Target, coenzyme F420-dependent NADP oxidoreductase: MPNTPCKIREGMTVDNDIIRNIFSSIGRCRFLDEKHFDACTALAGSGPAFACLFIEAMADGGVMMGLPRAEALELAAQTLQGAARMVLQGKNHPAQIKDSVTTPGGCTIAGLLALEDGKVRSTIARGIQVATERASELGQPAKK

Starting design, a 64-residue minibinder: MSIRSVIKVLERVLKEVEKSDGQAVVTFRDDKGNGWIVIIEVDPDNRDDIIETILSLIEILRSQ

Predicted complex (target, then binder):
């Protein structure tokens, strides 16, 4: 890089390798295909709110069944964290993890079928679709 | 991508790290229109170290 003040201001650019190096020093940095940008933004940006909604709903179920609120929240949060960690660290498909804790005729399959009656998969997926479409609207140039 | 733009993204990342427990996520576009996502795992044990690293990076880039 030039060392003069004028050259520094005019010549201050970085390429993709430098971008990747800078941000990888503080976290995971990934290049996104242009056509996937809005969906990735919606999934990662709105996903925490969805996850908190799931934690709260799971805790509500625990409270309904007699758990104190604070313990239900802690168990729900720890459970989601553990499941997510297994997917990321063990590289297991979520379906394999789900099946490994689903015993024949047990409580897990009963609960899963109640969730399927509520169309939980399509509802979550539709939520991401809506968030993605909204992100696309907000990213478009101003009308003026 | 200009250094000023990289600094602005780092400032957004800093803001997300300061308010997040668990995960800070920022997406941005470079000069060619390519998208990037940065995902940072944040907890009480590492937050201050991450903040210091971001501030150091900003200082280095401003000194260019």
């Amino acid at each position: 890089m030039p060392n003069t003040p004028c050259k520094i201001r005019e010549g201050m650019t970085v390429d993709n390798d430098i971008i990747r190096n800078i941000f990888s020093s503080i976290g995971r940095c990934r290049f996104l295909d242009e056509k996937h940008f809005d969906a990735c933004t919606a999934l990662a940006g709105s996903g925490p709110a969805f996850a908190c909604l799931f934690i709260e709903a799971m805790a509500d179920g625990g409270v309904m069944m007699g758990l104190p609120r604070a313990e239900a929240l802690e168990l729900a949060a720890q459970t989601l964290q553990g499941a997510a960690r297994m997917v990321l660290q063990g590289k297991n498909h979520p379906a394999q993890i789900k099946d490994s804790v689903t015993t024949p005729g047990g409580c897990t399959i009963a609960g899963l079928l109640a969730l399927e009656d509520g169309k939980v998969r399509s509802t979550i997926a539709r939520g991401i679709q809506v968030a993605t479409e909204r992100a696309s609207e907000l990213g478009q140039p101003a009308k003026k | 991508m200009s250094i000023r733009s990289v600094i602005k993204v780092l400032e957004r990342v800093l803001k997300e790290v300061e308010k997040s427990d668990g995960q800070a996520v920022v997406t941005f576009r470079d000069d060619k229109g390519n998208g990037w996502i940065v995902i940072i795992e944040v907890d009480p044990d590492n937050r201050d170290d991450i903040i210091e690293t971001i501030l150091s990076l900003i200082e280095i880039l401003r000194s260019q």

The site combined an exposed target strand with its neighbouring helices. The binder's second strand paired with the backbone of target Arg28, Arg30 and Leu32. Its two helices covered a hydrophobic patch around target Ile22, Phe23 and Ile26, while its first strand faced target Phe37, Thr41 and Ala44. Every structure and binding outcome here was computed, and none was measured.

Round 1 introduced I3V+L61F, and the predicted verdict for binding was essentially no change. Binder Val3 still touched target Met12, though without the backbone hydrogen bond, and Phe61 took over leucine's contact with target Ile22. The starting design remained the baseline.

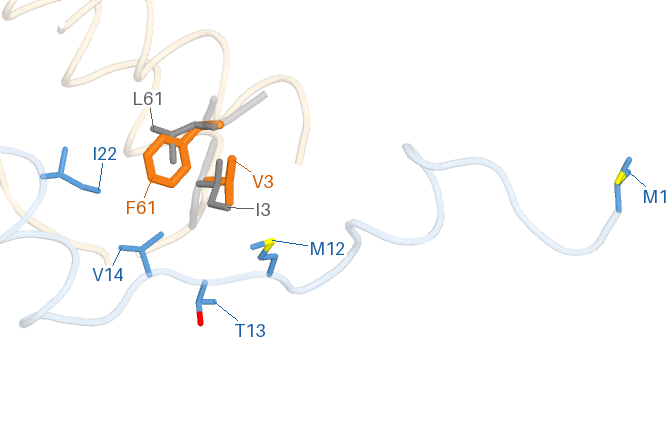
I3V+L61F near target Met12, Val14 and Ile22, with old side chains gray, new ones orange and target residues blue. Only one of the repeated predictions is pictured each time, with dashes for its possible hydrogen bonds; some don't hold up in repeat predictions, and the text doesn't count them.

Round 2, S2N+V9G+F28I+N34Q, seemed to help predicted binding greatly and became the baseline. Binder Gln34, one methylene longer than asparagine, reached beyond target Phe31 to Leu32 and Asp33, and binder Asn2 settled against target Gly11. Binder Gly9 gave up target Phe23, while Ile28 kept that contact but left target Ile19, which binder Val6 picked up. The fit may have improved in several places, and no single mutation could be credited.

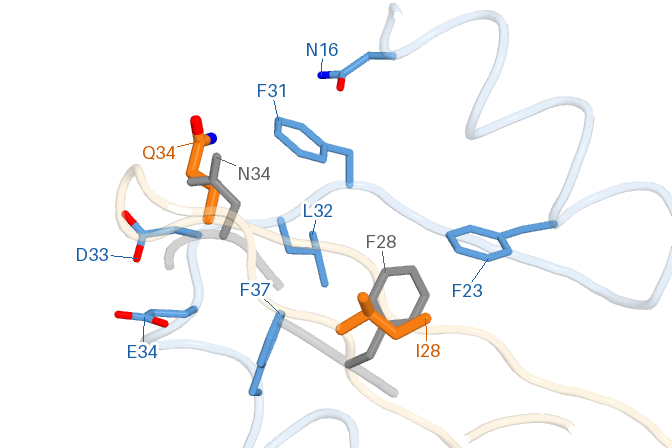
N34Q and F28I with target Phe23, Phe31, Leu32 and Asp33.

When N2S+V13I+T27L+Q34N entered the baseline in round 3, predicted binding was greatly weakened. Binder Ile13 and Leu27 broadened their contacts, but Asn34 traded target Leu32 and Asp33 for a hydrogen bond to the backbone of target Glu34. Binder Gln23 and Gly33 also lost hydrogen bonds to the target, which the added hydrophobic surface apparently could not offset.

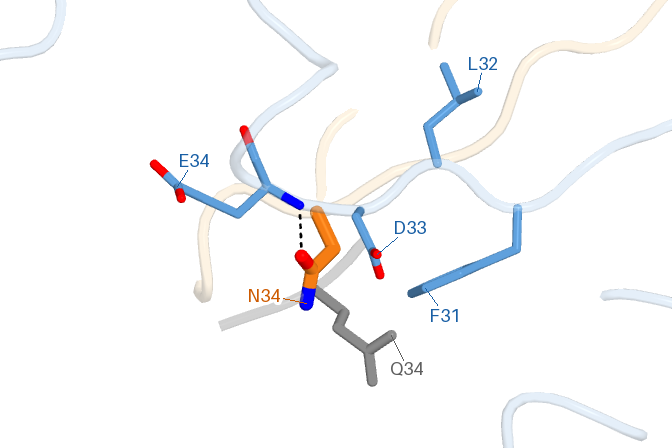
Q34N beside target Phe31 through Glu34.

For I28L+Q34N+W36Y+L61E in round 4, the computed verdict was severe impairment. The binder could not be placed reliably, so there were no new contacts to read. Binder Trp36 had spanned the target helix and strand, from Asn16 and Ile19 to Phe31, and a smaller tyrosine may have filled that space poorly.

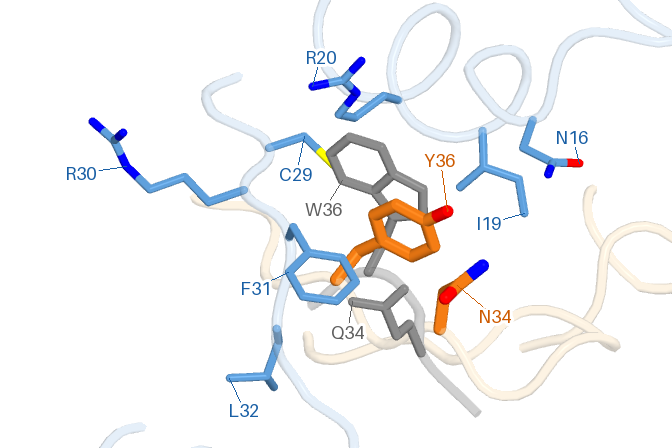
W36Y and Q34N with target Asn16, Ile19, Arg20 and Phe31.

Round 5, I3R+R4L+I37A+R62Q, seemed to hurt modelled binding. Binder position 3 let go of target Met12 and Val14, and position 4 lost its salt bridge to target Glu10. The binder shifted, with Ala37 bonding to the backbone of target Leu32 instead of Arg30. This suggested that the original side chains helped hold the strands in register.

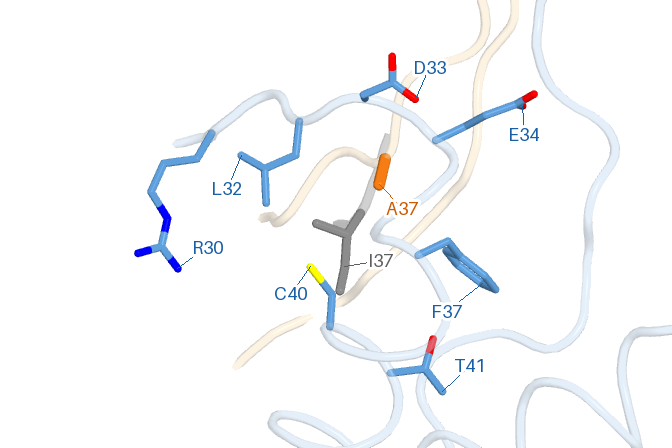
I37A among target Arg30, Leu32, Phe37 and Cys40.

With Q34N+W36Y+I37E+S63E in round 6, expected binding was much weaker, and no dependable arrangement of the complex emerged. Binder Ile37 had rested against target Arg30 and Cys40. Glutamate there would put a charge into a packed spot and favor a strand less, a plausible cost alongside the loss of binder Trp36.

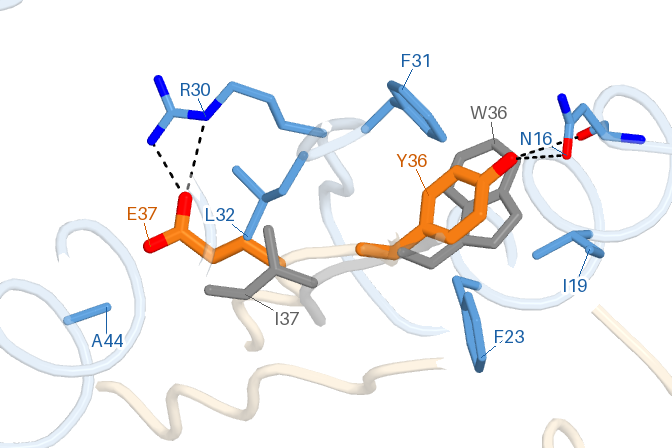
W36Y+I37E with target Ile19, Phe23, Arg30 and Phe31.

Round 7 tried N2W+L10I, and the prediction was a large impairment. Binder Trp2 lay against target Met12 rather than Gly11, while Ile10 kept target Phe23 but lost Ile22. Binder Met1 and Val6 both left target Ile19, so the first helix probably sat less well, despite some new contacts elsewhere.

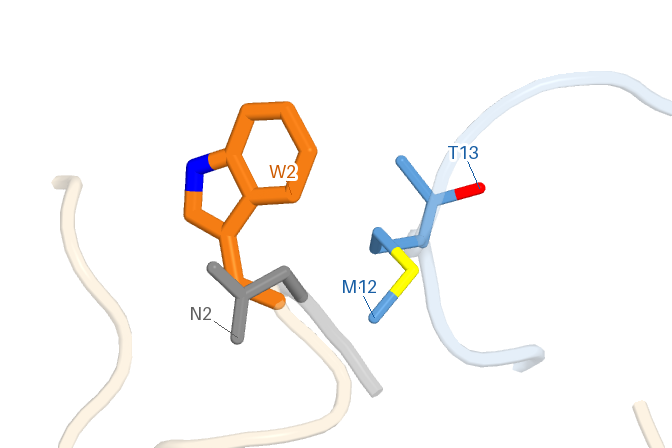
N2W near target Met12 and Thr13, with the old binder laid onto the new pose.

Round 8, N2S+Q34N+I40A+Q64L, appeared to hurt computed binding badly. Binder Ala40 only grazed target Ile26, which isoleucine had covered, and Asn34 again missed target Leu32. Binder position 64 lost its hydrogen bond to target Arg9, and binder Arg29 switched its salt bridge from target Glu34 to Asp38. Thinner packing at both ends of the pairing strand was one possible cause.

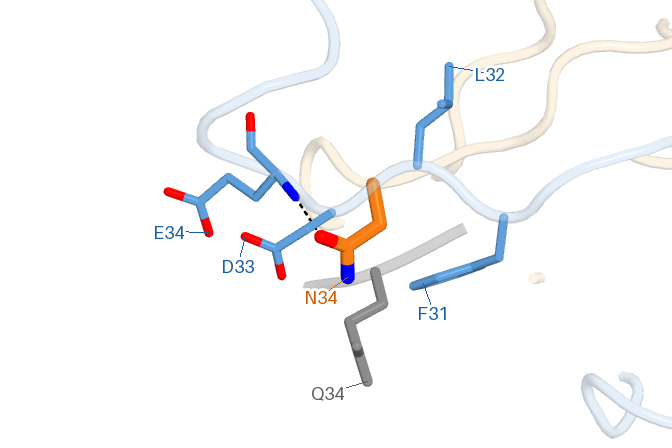
Q34N with target Phe31, Leu32, Asp33 and Glu34.

When Q23A+I28N+Q34D+L57I was introduced in round 9, predicted binding fell sharply and the binder's placement became uncertain. Alanine could not supply binder Gln23's hydrogen bond to target Ala44, and binder Asn28 would set a polar group against target Phe23. Binder Asp34 might also have been repelled by target Asp33.

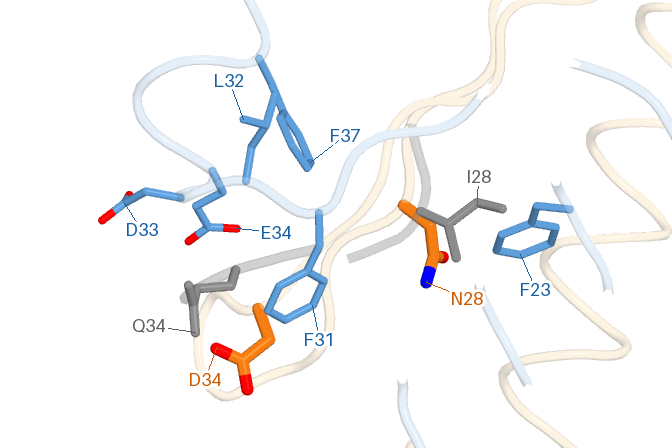
Q34D and I28N near target Phe23, Phe31 and Asp33, with the variant laid onto the earlier design's pose.

For M1E+Q34E+V38K+Q64R in round 10, the modelled verdict was severe impairment, without a trustworthy bound structure. Binder Met1 and Val38 had covered target Ile19 and Phe23, respectively. Burying charges against those hydrophobic residues would probably be costly.

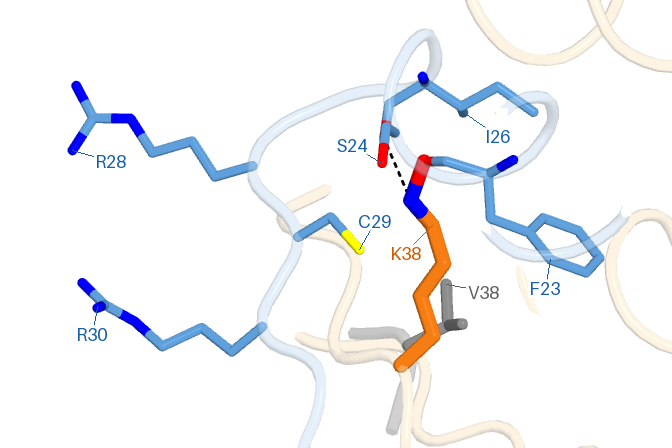
V38K beside target Phe23, Ile26 and Cys29.

Round 11, M1R+R29M+D30A+I54V, looked very harmful to predicted binding. Binder Arg1 lost the backbone bond to target Val14 and the contact with Ile19. Binder Met29 stayed against target Phe37 but could not form the salt bridge with Glu34, while binder Val54 still reached target Ile26. The loosened N-terminus and missing charge pair were the likelier causes.

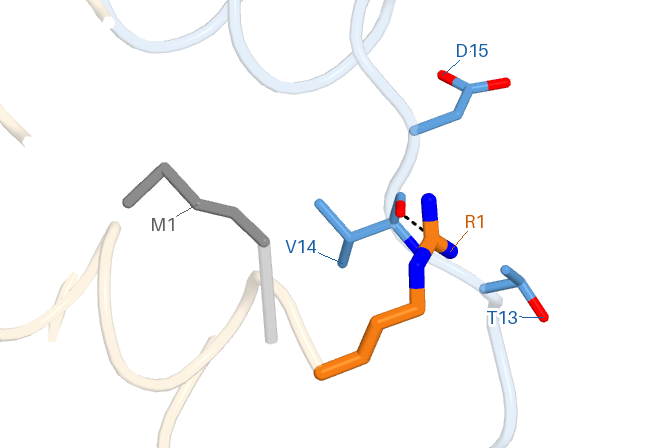
M1R near target Thr13, Val14 and Asp15, with the old binder laid onto the new pose.

With M1T+R4N+I28V+I39R in round 12, computed binding was greatly weakened, and the docking was too uncertain to interpret. The mutations removed the binder Arg4 charge that had paired with target Glu10. They also put a long, charged side chain where binder Ile39 had met target Ala44. Either could have contributed.

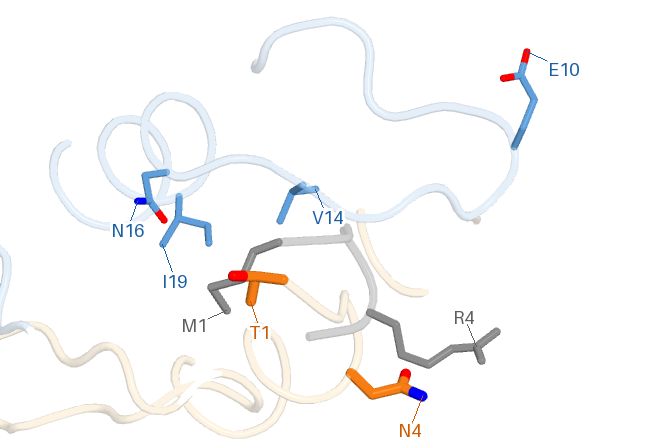
M1T+R4N with target Glu10, Val14 and Ile19.

Round 13 introduced R29N+G35M, and the predicted verdict was a large loss. Binder Asn29 replaced the salt bridge to target Glu34 with a hydrogen bond. Binder Met35 kept its backbone pairing and added contacts including target His36, Phe37 and Cys40. Its neighbours Gln34 and Trp36, however, lost target Asp33 and Arg30, respectively, so the bulk may have crowded the strands.

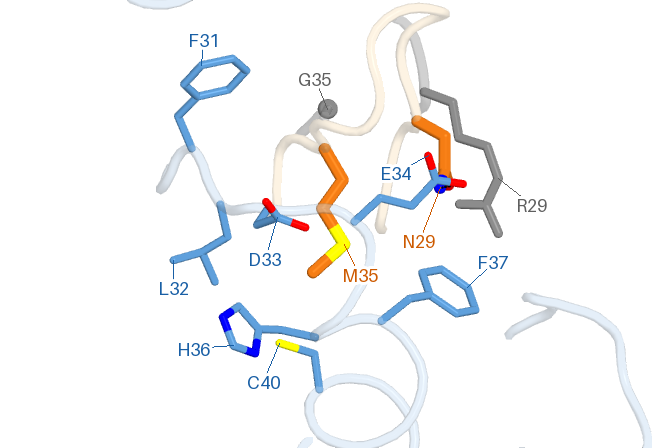
R29N+G35M among target Leu32, Glu34, His36 and Phe37.

Round 14, Q34N+Q64L, seemed to hurt modelled binding greatly. Binder Leu64 kept the backbone hydrogen bond to target Arg9, while Asn34 lost target Leu32 and bonded to the backbone of target Glu34. This pointed toward the value of glutamine's reach, although the contact change was small for such a drop and Q64L could not be excluded.

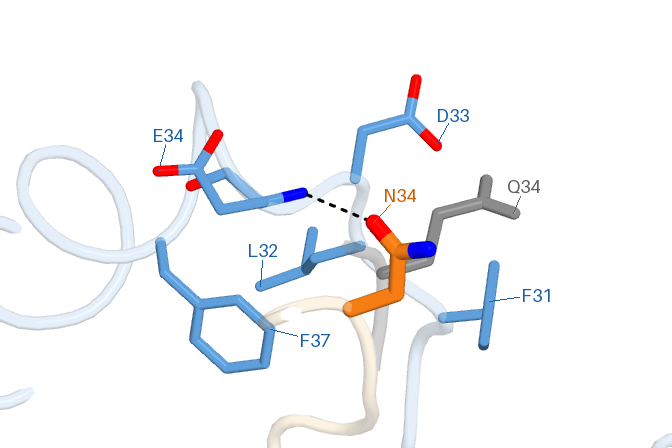
Q34N beside target Phe31, Leu32, Glu34 and Phe37.

When N2Q+I3V+V6T+V38I entered the baseline in round 15, predicted binding was weakened. The binder moved, and its positions 3 and 6 disengaged from target Met12, Val14 and Ile19. Binder Ile38 added target Cys29, but Ile28 lost target Phe23. Since I3V had been tolerated in round 1, the polar Thr6 or bulkier Ile38 seemed more suspect.

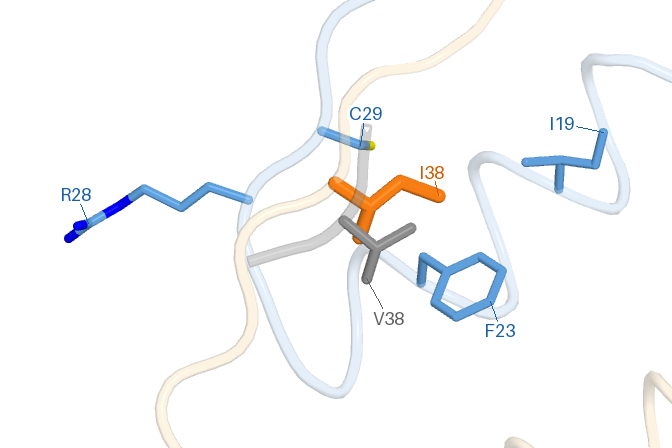
V38I with target Ile19, Phe23, Arg28 and Cys29.

For N2S+Q34N+I40K+Q64L in round 16, the computed verdict was severe impairment. Binder Lys40 touched target Gly27 instead of Ile26, Asn34 lacked the contact with target Leu32, and binder Arg29 and Gly33 lost their bonds to target Glu34. Q34N+Q64L had already fared very poorly, so the lysine's own cost was unclear.

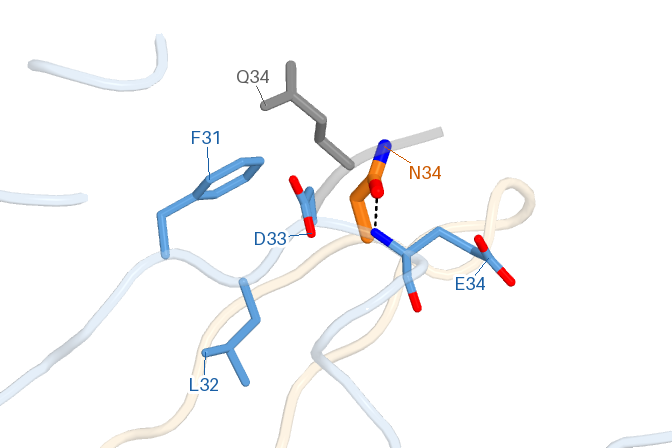
Q34N against target Phe31 through Glu34.

Round 17, I37A+V38L+I54N+R62K, appeared to hurt predicted binding. Binder Ala37 kept its backbone bond to target Arg30 but no longer nestled against that residue, and binder Asn54 scarcely reached target Ile26. Binder Leu38 held on to target Phe23, so lost hydrophobic cover at positions 37 and 54 was the simplest reading.

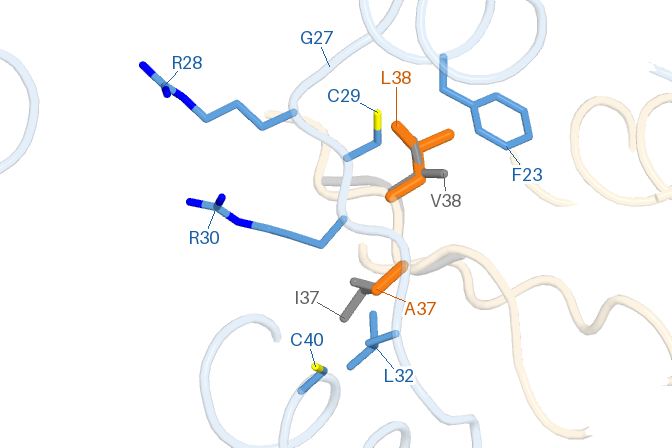
I37A+V38L with target Phe23, Gly27, Arg30 and Cys40.

With V25Y+L57I in round 18, predicted binding improved, and both mutations were kept. Binder Val25 had touched only target Ala44. Tyrosine extended across target Cys40, Thr41 and Ala44 and hydrogen-bonded to both the backbone and side chain of Thr41. Binder Ile57 retained the contact with target Ile22. The ring and hydroxyl seemed well suited to this partly polar helix face, though V25Y was never tested alone.

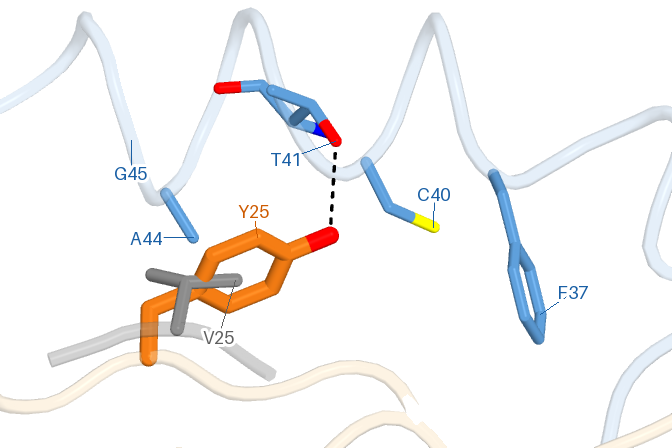
V25Y with target Phe37, Cys40, Thr41 and Ala44.

The best design came from round 18. It carried S2N+V9G+V25Y+F28I+N34Q+L57I and was predicted to bind far better than the start, with a confidently modelled interface.

Final design: MNIRSVIKGLERVLKEVEKSDGQAYVTIRDDKGQGWIVIIEVDPDNRDDIIETILSIIEILRSQ

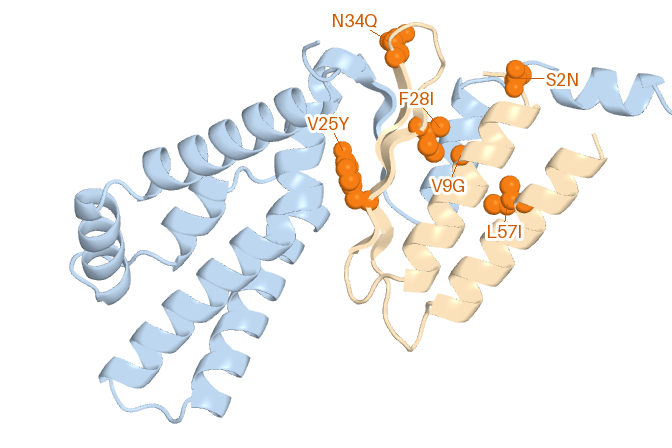
The whole final complex, with the target pale blue, the binder pale orange and side chains that differ from the start as orange spheres.

Overall, the predictions favored a binder strand paired with target Arg28, Arg30 and Leu32. On that strand they favored glutamine at 34 to reach target Leu32, glycine at 35, tryptophan at 36 to bridge the target's helix and strand, and branched hydrophobic residues at 37 to 40. Nonpolar binder residues at 1, 3, 6, 10, 28, 54 and 57 covered the surface from target Met12 to Ile26. On the other flank, the preferred design offered Tyr25 to target Thr41 and Arg29 to target Glu34.

The predictions disfavored designs that put charged or polar groups at the hydrophobic positions, shortened binder Gln34, Trp36 or Ile37, added bulk at Gly35, or loosened the N-terminus. Extra contacts were no guarantee of a gain. Because every round combined mutations, these preferences for individual positions remained inferences.